Side-chain swaps in a minibinder for a ricin B lectin domain

The target was the ricin B lectin domain-containing protein from Rhizoctonia solani.

Target sequence: MSTPSSGPYRISQPNDNLLTMQDNLVGSPISILTPTGNPEEQDWHLQNEGGSITLKNLKHNLYAGVEENNEPGAPVVGVAAPFKWKLKAAEPSKFLLYVDGADEPLYLDYSLLKAFPPRTALSPQPGTPWTLQRVE

Starting minibinder sequence: MTEEEYRALARRVAQYADILIEKTGDPAEVDMKDNFYEGVRIDVEVEDDEIFITLEDEDGEEVFKYRYKDGELVQTN

Modelled complex:
Amino acid sequence: MSTPSSGPYRISQPNDNLLTMQDNLVGSPISILTPTGNPEEQDWHLQNEGGSITLKNLKHNLYAGVEENNEPGAPVVGVAAPFKWKLKAAEPSKFLLYVDGADEPLYLDYSLLKAFPPRTALSPQPGTPWTLQRVE
Amino acid sequence: MTEEEYRALARRVAQYADILIEKTGDPAEVDMKDNFYEGVRIDVEVEDDEIFITLEDEDGEEVFKYRYKDGELVQTN
């Protein structure tokens, strides 16, 4: 399975639900929204690091990451320093994105927080793979 | 917001509630109250395998209510 090349991507769940960073504040949650029409807030520079990737929002120049320990339910937020994700291929262009937790791998997924818009968090369950679609 | 925009938002909220039900296995863990998004107050309750959504503008002058089950969204007011 080939890993994604470095470059700009949209990162989605089914039904055109895109990984989105809506503001430039460190610690603010990364959400999952349909296209907002705001340039680049739903576009991510994927940097291939060989065995991992980083995801940097093209509009706000923050990375998708976790501020403290990788634990179940930890919110995924905008962070200032590069944050490494591992990939597990599921189908062409579809990947599980995960990190090492203390006892188990933890996956980028919908948060279970009872709030709208949907946010992202680390989950011990793999969930639905993300589609990584190269943008021009 | 137009009535079409309220309905589209309601469908998005309902689909998200379905995801939460699937992941938690507990419909009671889905209830949302006073959740505010882009000038709209969102309330969600689940009863008897149906999802009930109330959307209100900031002043409470426009109120839209929906029932969602099996992919079908029906306005109830």
């Amino acid at each position: 399975m080939s890993t994604p090349s470095s470059g700009p991507y949209r990162i989605s769940q089914p039904n055109d639900n895109l990984l989105t960073m809506q503001d430039n504040l460190v610690g603010s949650p990364i959400s999952i929204l349909t296209p907002t029409g705001n340039p680049e807030e739903q576009d991510w520079h994927l940097q291939n690091e060989g065995g991992s990737i980083t995801l940097k929002n093209l509009k706000h120049n923050l990375y998708a990451g976790v501020e403290e320990n990788n634990e179940p339910g930890a919110p995924v937020v905008g962070v200032a320093a590069p944050f490494k994700w591992k990939l597990k291929a599921a189908e062409p262009s579809k990947f599980l994105l995960y990190v090492d937790g203390a006892d188990e791998p933890l996956y980028l997924d919908y948060s279970l927080l009872k709030a709208f818009p949907p946010r992202t968090a680390l989950s011990p369950q793999p969930g639905t793979p993300w589609t990584l679609q190269r943008v021009e | 917001m137009t009535e079409e925009e309220y309905r589209a938002l309601a469908r998005r909220v309902a689909q998200y509630a379905d995801i939460l039900i699937e992941k938690t296995g507990d419909p009671a863990e889905v209830d949302m109250k006073d959740n505010f998004y882009e000038g709209v107050r969102i309330d969600v309750e689940v009863e008897d395998d149906e999802i009930f959504i109330t959307l209100e503008d900031e002043d409470g002058e426009e109120v839209f209510k929906y029932r969602y089950k099996d992919g079908e969204l029906v306005q109830t007011n």

Nothing was measured experimentally; all structures and binding effects were computed predictions.

Round 1 tried Y37F in the binder's first strand, where the tyrosine lay against target F116 and P117. Predicted binding came out level with the starting design, which remained the reference. The phenylalanine kept both contacts and also reached target L33. This suggested that the ring did the useful work here and the hydroxyl added little.

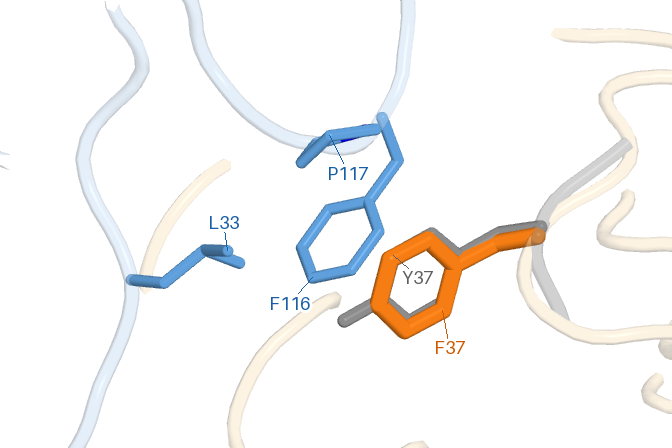
Y37F with target L33, F116 and P117, showing the old side chain in gray, the new one in orange and the target residues in blue. Here and below, any dashes link polar atoms that lie close in one sampled model; the text goes by what most predictions agree on, which may be fewer bonds.

Round 2 tried K23Y in the first helix. The lysine formed a salt bridge with target D109 and rested against target Y110 and L112. Predicted affinity fell, and the swap was dropped. The tyrosine touched all three residues and hydrogen-bonded to D109, but a neutral hydroxyl was probably a poor substitute for a positive charge beside that carboxylate.

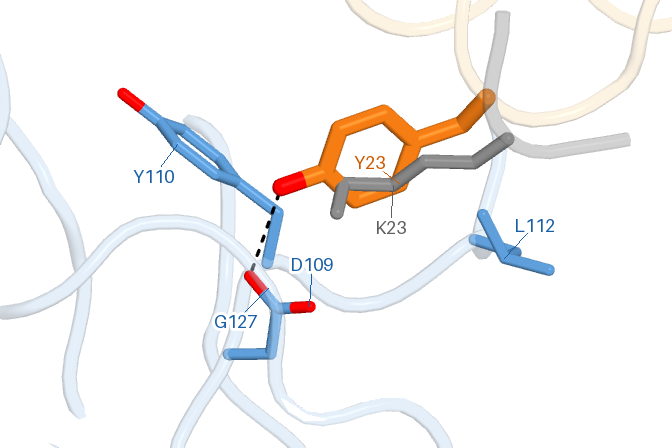
K23Y with target D109, Y110, L112 and G127.

Round 3 moved one residue along the helix to T24F, replacing a threonine that touched target L112. The variant was modelled to associate less readily than the reference, so T24 stayed. The phenylalanine contacted target L112 and K114, while binder L20 lost its own contact with L112. The bulky ring may have made room for itself at the expense of existing packing.

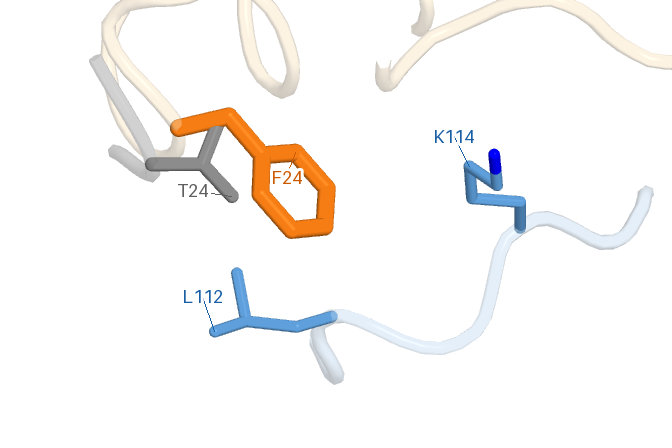
T24F with target L112 and K114.

Round 4 tested A28Q at a loop position that only grazed target K114. In the prediction, the variant seemed to bind about as strongly as the reference, and it was not kept. Binder Y37 picked up a contact with target L33, but the glutamine itself still only brushed K114. Its longer, polar side chain apparently found no partner.

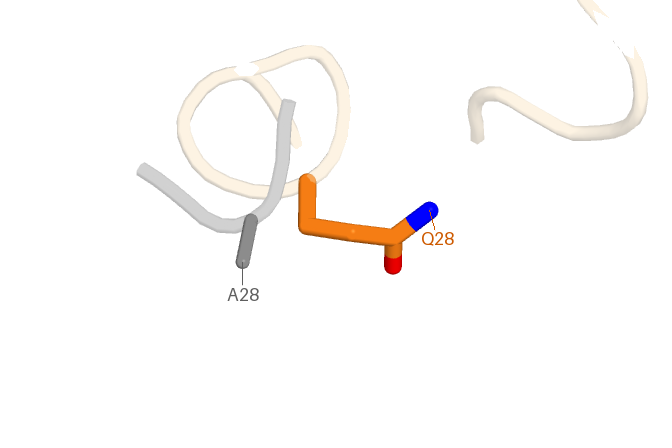
A28Q, with no target residue near enough to be drawn.

Round 5 made N35Q in the first strand. The asparagine sat against target A115 and F116 and hydrogen-bonded to the F116 backbone. Computed binding showed a gain, and this variant became the reference. The glutamine preserved those interactions while others shifted around it. Binder Y16 gained a hydrogen bond to the backbone of target A115, binder Y37 reached target L33, and binder R12 lost touch with target F116. The extra methylene may have let the amide hold the same backbone while the neighbouring residues settled more comfortably.

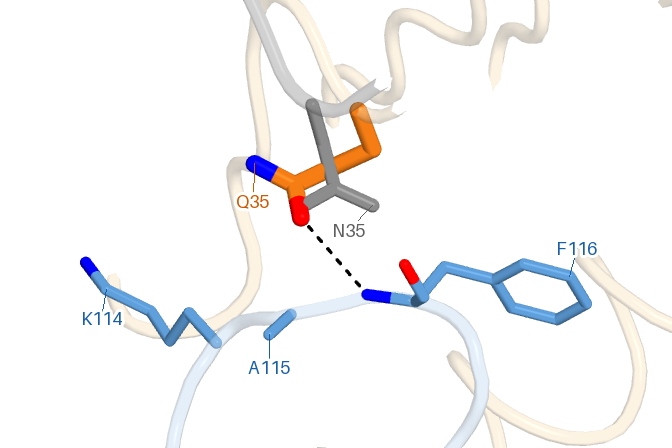
N35Q with target K114, A115 and F116.

Round 6 tried Q15E at a position in the first helix that had no stable contact with the target. Predicted affinity was essentially unaltered, and the reference kept Q15. The glutamate only skimmed target N15, so the added negative charge probably had little to interact with.

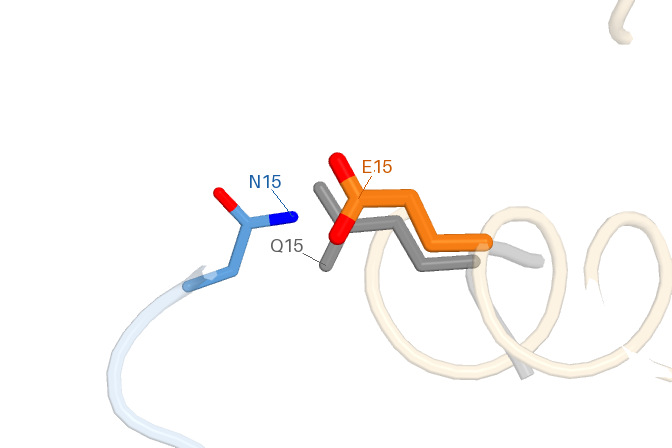
Q15E with target N15.

Round 7 tested Q35R, replacing the glutamine that contacted target A115 and F116 and bonded to the F116 backbone. The variant was predicted to associate less readily than the reference and was set aside. The arginine gave up all of those interactions and hydrogen-bonded to the backbone of target K114 instead. The backbone of binder D31 also bonded to K114, while binder Y16 lost its bond to target A115 and its contact with target F116. The long, charged side chain seemed not to fit where the amide had, and the new bonds apparently did not compensate.

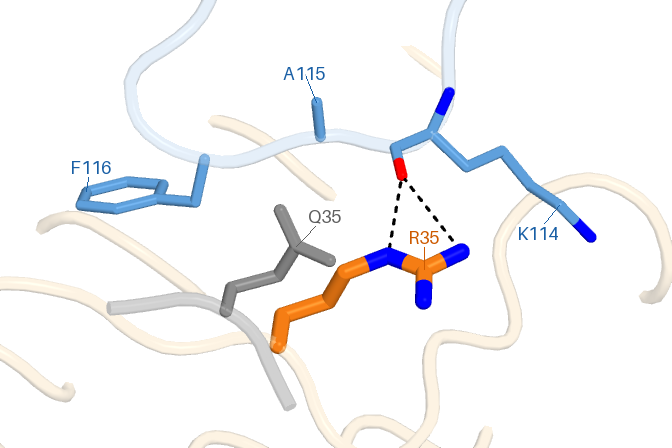
Q35R with target K114, A115 and F116.

Round 8 made L20V in the first helix, where the leucine leaned on target L112. The modelled variant appeared to bind far less strongly than the reference, so L20 was retained. The valine made no lasting target contact, and binder Y16 traded its hydrogen bond to the backbone of target A115 for one to that of target S111. Valine was probably too short to complete the hydrophobic contact, and its beta branching, which suits helices less well, may have added to the cost.

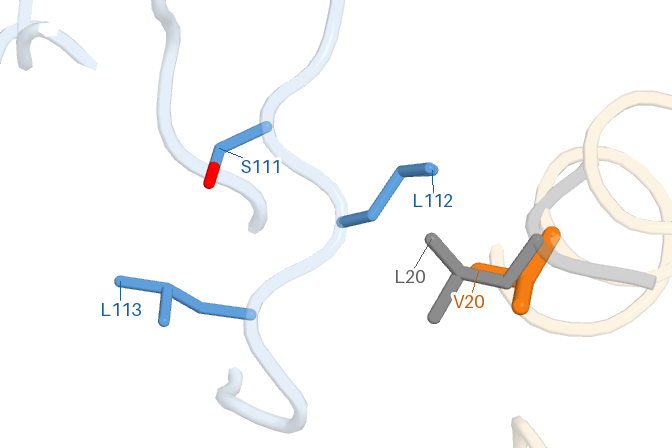
L20V with target S111, L112 and L113.

Round 9 tried Q35S, again replacing the glutamine that lay against target A115 and F116 and bonded to the latter's backbone. The computed result was a loss of binding relative to the reference, and Q35 stayed. The serine kept both the bond and the contact with F116 but did not reach A115, and binder Y16 lost its own bond to that target residue. Taken with asparagine and arginine, this suggested that the site preferred a neutral hydrogen-bonding group at about glutamine's reach.

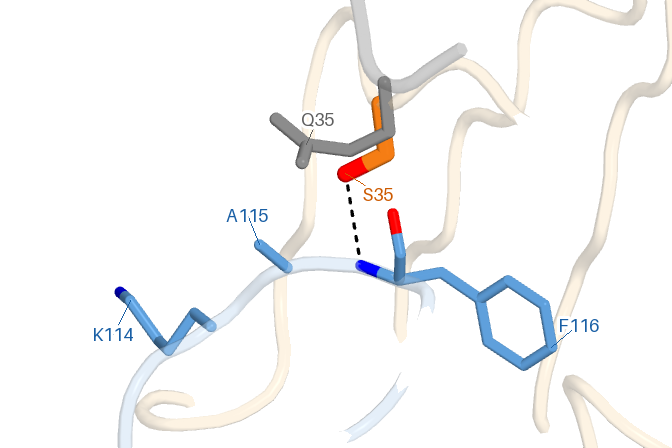
Q35S with target K114, A115 and F116.

Round 10 tested E62V in a loop, where the glutamate made no consistent contact with the target. Expected affinity stayed about the same, and the swap was not carried forward. The valine did not engage the target either, which likely explained the indifference to losing a charge. Binder Y16 lost its contact with target F116 at no evident cost.

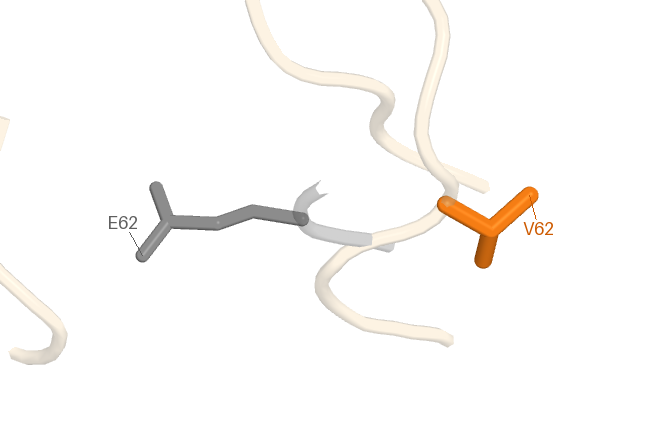
E62V, with the old binder laid onto the new pose and no target residue near enough to be drawn.

Round 11 made Y16K in the first helix. The tyrosine nestled against target Y110, F116 and P118 and hydrogen-bonded to the backbones of target L113 and A115. The variant was predicted to associate far less readily than the reference and was discarded. It could not be placed reliably on the target, so no new contacts could be read. A flexible, charged lysine presumably could not replace a ring that combined broad packing with a well-positioned hydroxyl.

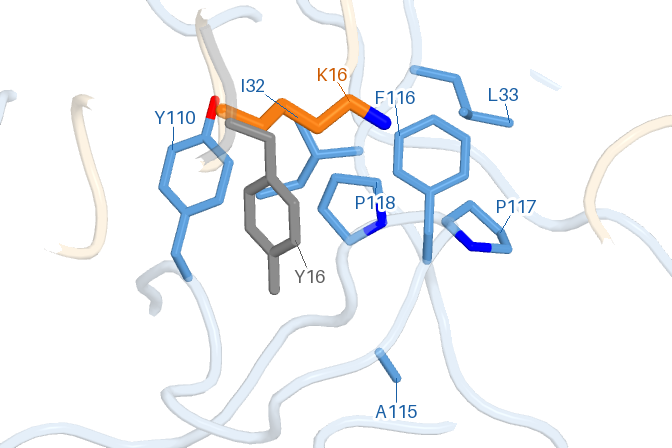
Y16K laid onto the earlier design's pose, with target I32, L33, Y110, A115, F116, P117 and P118.

Round 12 tried V30A at a loop position in marginal contact with target K114. By prediction, the variant seemed to bind more strongly, and the reference became N35Q/V30A. The alanine had no stable target contact of its own, but the backbone of binder A28 gained a hydrogen bond to K114. A smaller side chain may have let the binder loop settle closer to that lysine. Binder Y16 lost its bond to target A115 and its contact with target F116, so neither appeared indispensable.

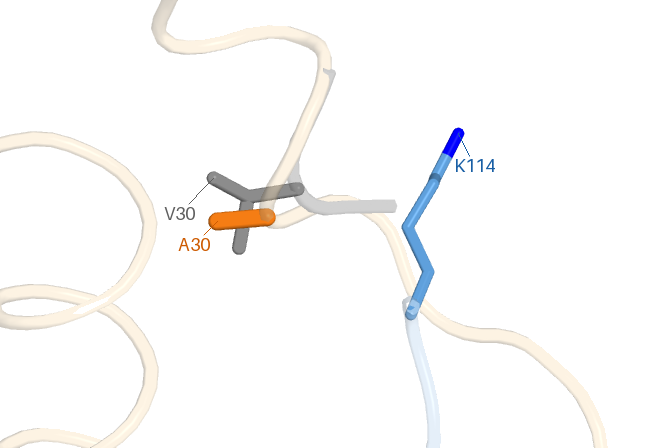
V30A with target K114.

Round 13 tested M32Y in the same loop, where the methionine lay across target K114 and A115. Modelled binding registered a loss against the reference, and M32 was kept. The tyrosine touched target K114 and F116 but not A115, and the backbone of binder D31 gained a hydrogen bond to K114. The flexible methionine probably followed this stretch of target loop better than a rigid ring could.

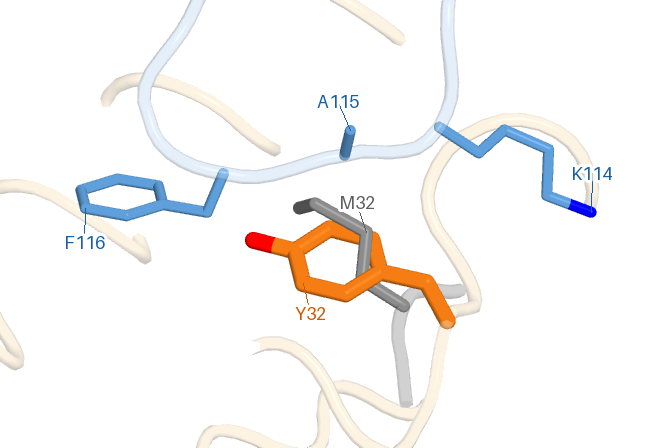
M32Y with target K114, A115 and F116.

Round 14 made Y37L in the first strand, where the reference's tyrosine contacted target L33 and F116. Predicted affinity was reduced, so the tyrosine stayed. The leucine lost L33 and only grazed F116, although binder Y16 regained contact with the latter. Since phenylalanine had been tolerated in the starting design, the position seemed to need the reach and flat face of an aromatic ring, beyond simple hydrophobicity.

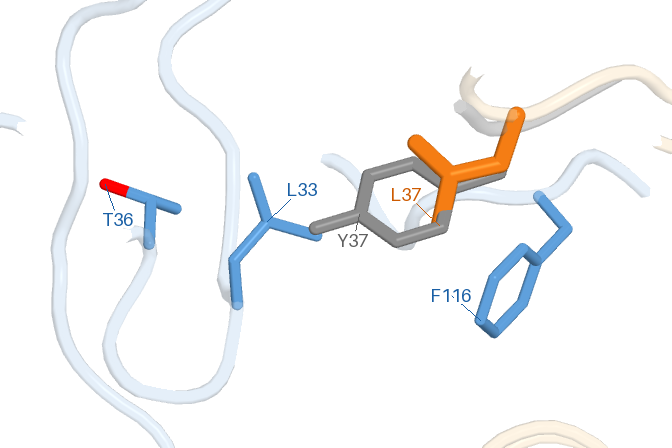
Y37L with target L33, T36 and F116.

Round 15 tried R12S in the first helix, where the arginine rested on target T34. The variant was computed to associate about as readily as the reference, which stayed as it was. The serine lost T34 and made only a glancing contact with target F116. That so much side chain could be removed suggested the arginine had given little net benefit.

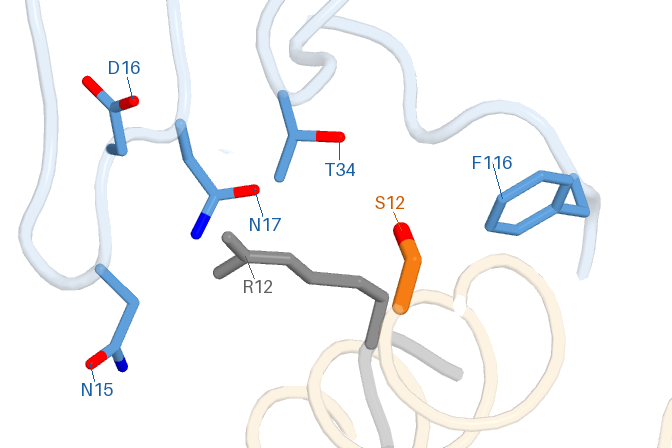
R12S with target N15, D16, N17, T34 and F116.

Round 16 tested R12Q, replacing the same arginine against target T34. In the prediction, this variant appeared to bind more strongly, and it became the reference. The glutamine hydrogen-bonded to both the backbone and the side chain of T34 and lay against target T34 and F116. Binder Q15 also came into contact with target N15. The amide probably helped by supplying a pair of bonds that neither arginine nor serine had made.

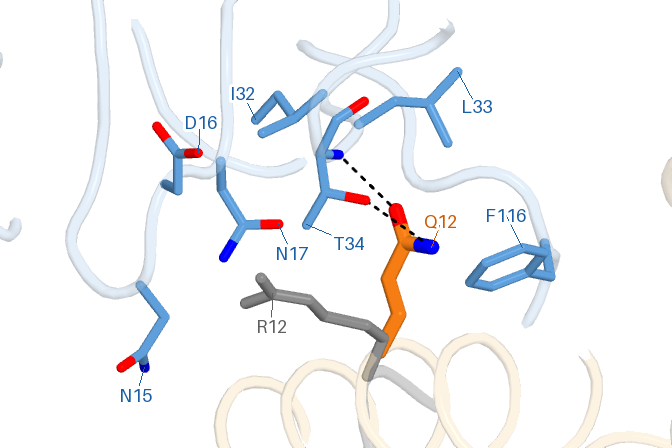
R12Q with target N15, D16, N17, I32, L33, T34 and F116.

The best design overall was R12Q/V30A/N35Q. It was predicted to bind far better than the starting design, and its interface was modelled with confidence.

Final minibinder sequence: MTEEEYRALARQVAQYADILIEKTGDPAEADMKDQFYEGVRIDVEVEDDEIFITLEDEDGEEVFKYRYKDGELVQTN

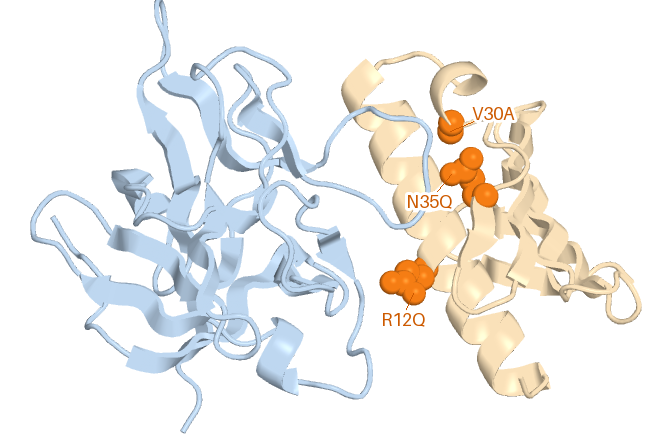
The whole final complex, with the target in pale blue, the binder in pale orange and the side chains changed by R12Q/V30A/N35Q as orange spheres.

The predictions favoured a binder that covered the target from D109 to P118 with close packing and hydrogen bonds to its backbone. Binder Y16 was central, lying against target Y110 and P118 and bonding to the backbones of target S111 and L113, with binder I19 also on Y110. Target L112 was best met by a leucine at binder position 20 beside the small T24, and target D109 by the positive charge of binder K23. Target F116 was surrounded by the aliphatic binder residues L9, V13 and I42 and by an aromatic ring at binder position 37, where tyrosine and phenylalanine performed alike. Glutamine was preferred at binder position 35, bonding to the backbone of target F116, and at binder position 12, bonding to target T34. In the binder loop facing target K114 and A115, the predictions favoured a small residue at 30 and the flexible methionine at 32.

The binder swaps most worth avoiding were Y16K and L20V, which caused the large predicted losses. The predictions also disfavoured aromatic rings at 23, 24 and 32, leucine at 37, and arginine or serine in place of glutamine at 35. The swaps tried at binder positions 15, 28 and 62, where the side chains had little or no target contact at the time, left predicted binding about where it had been.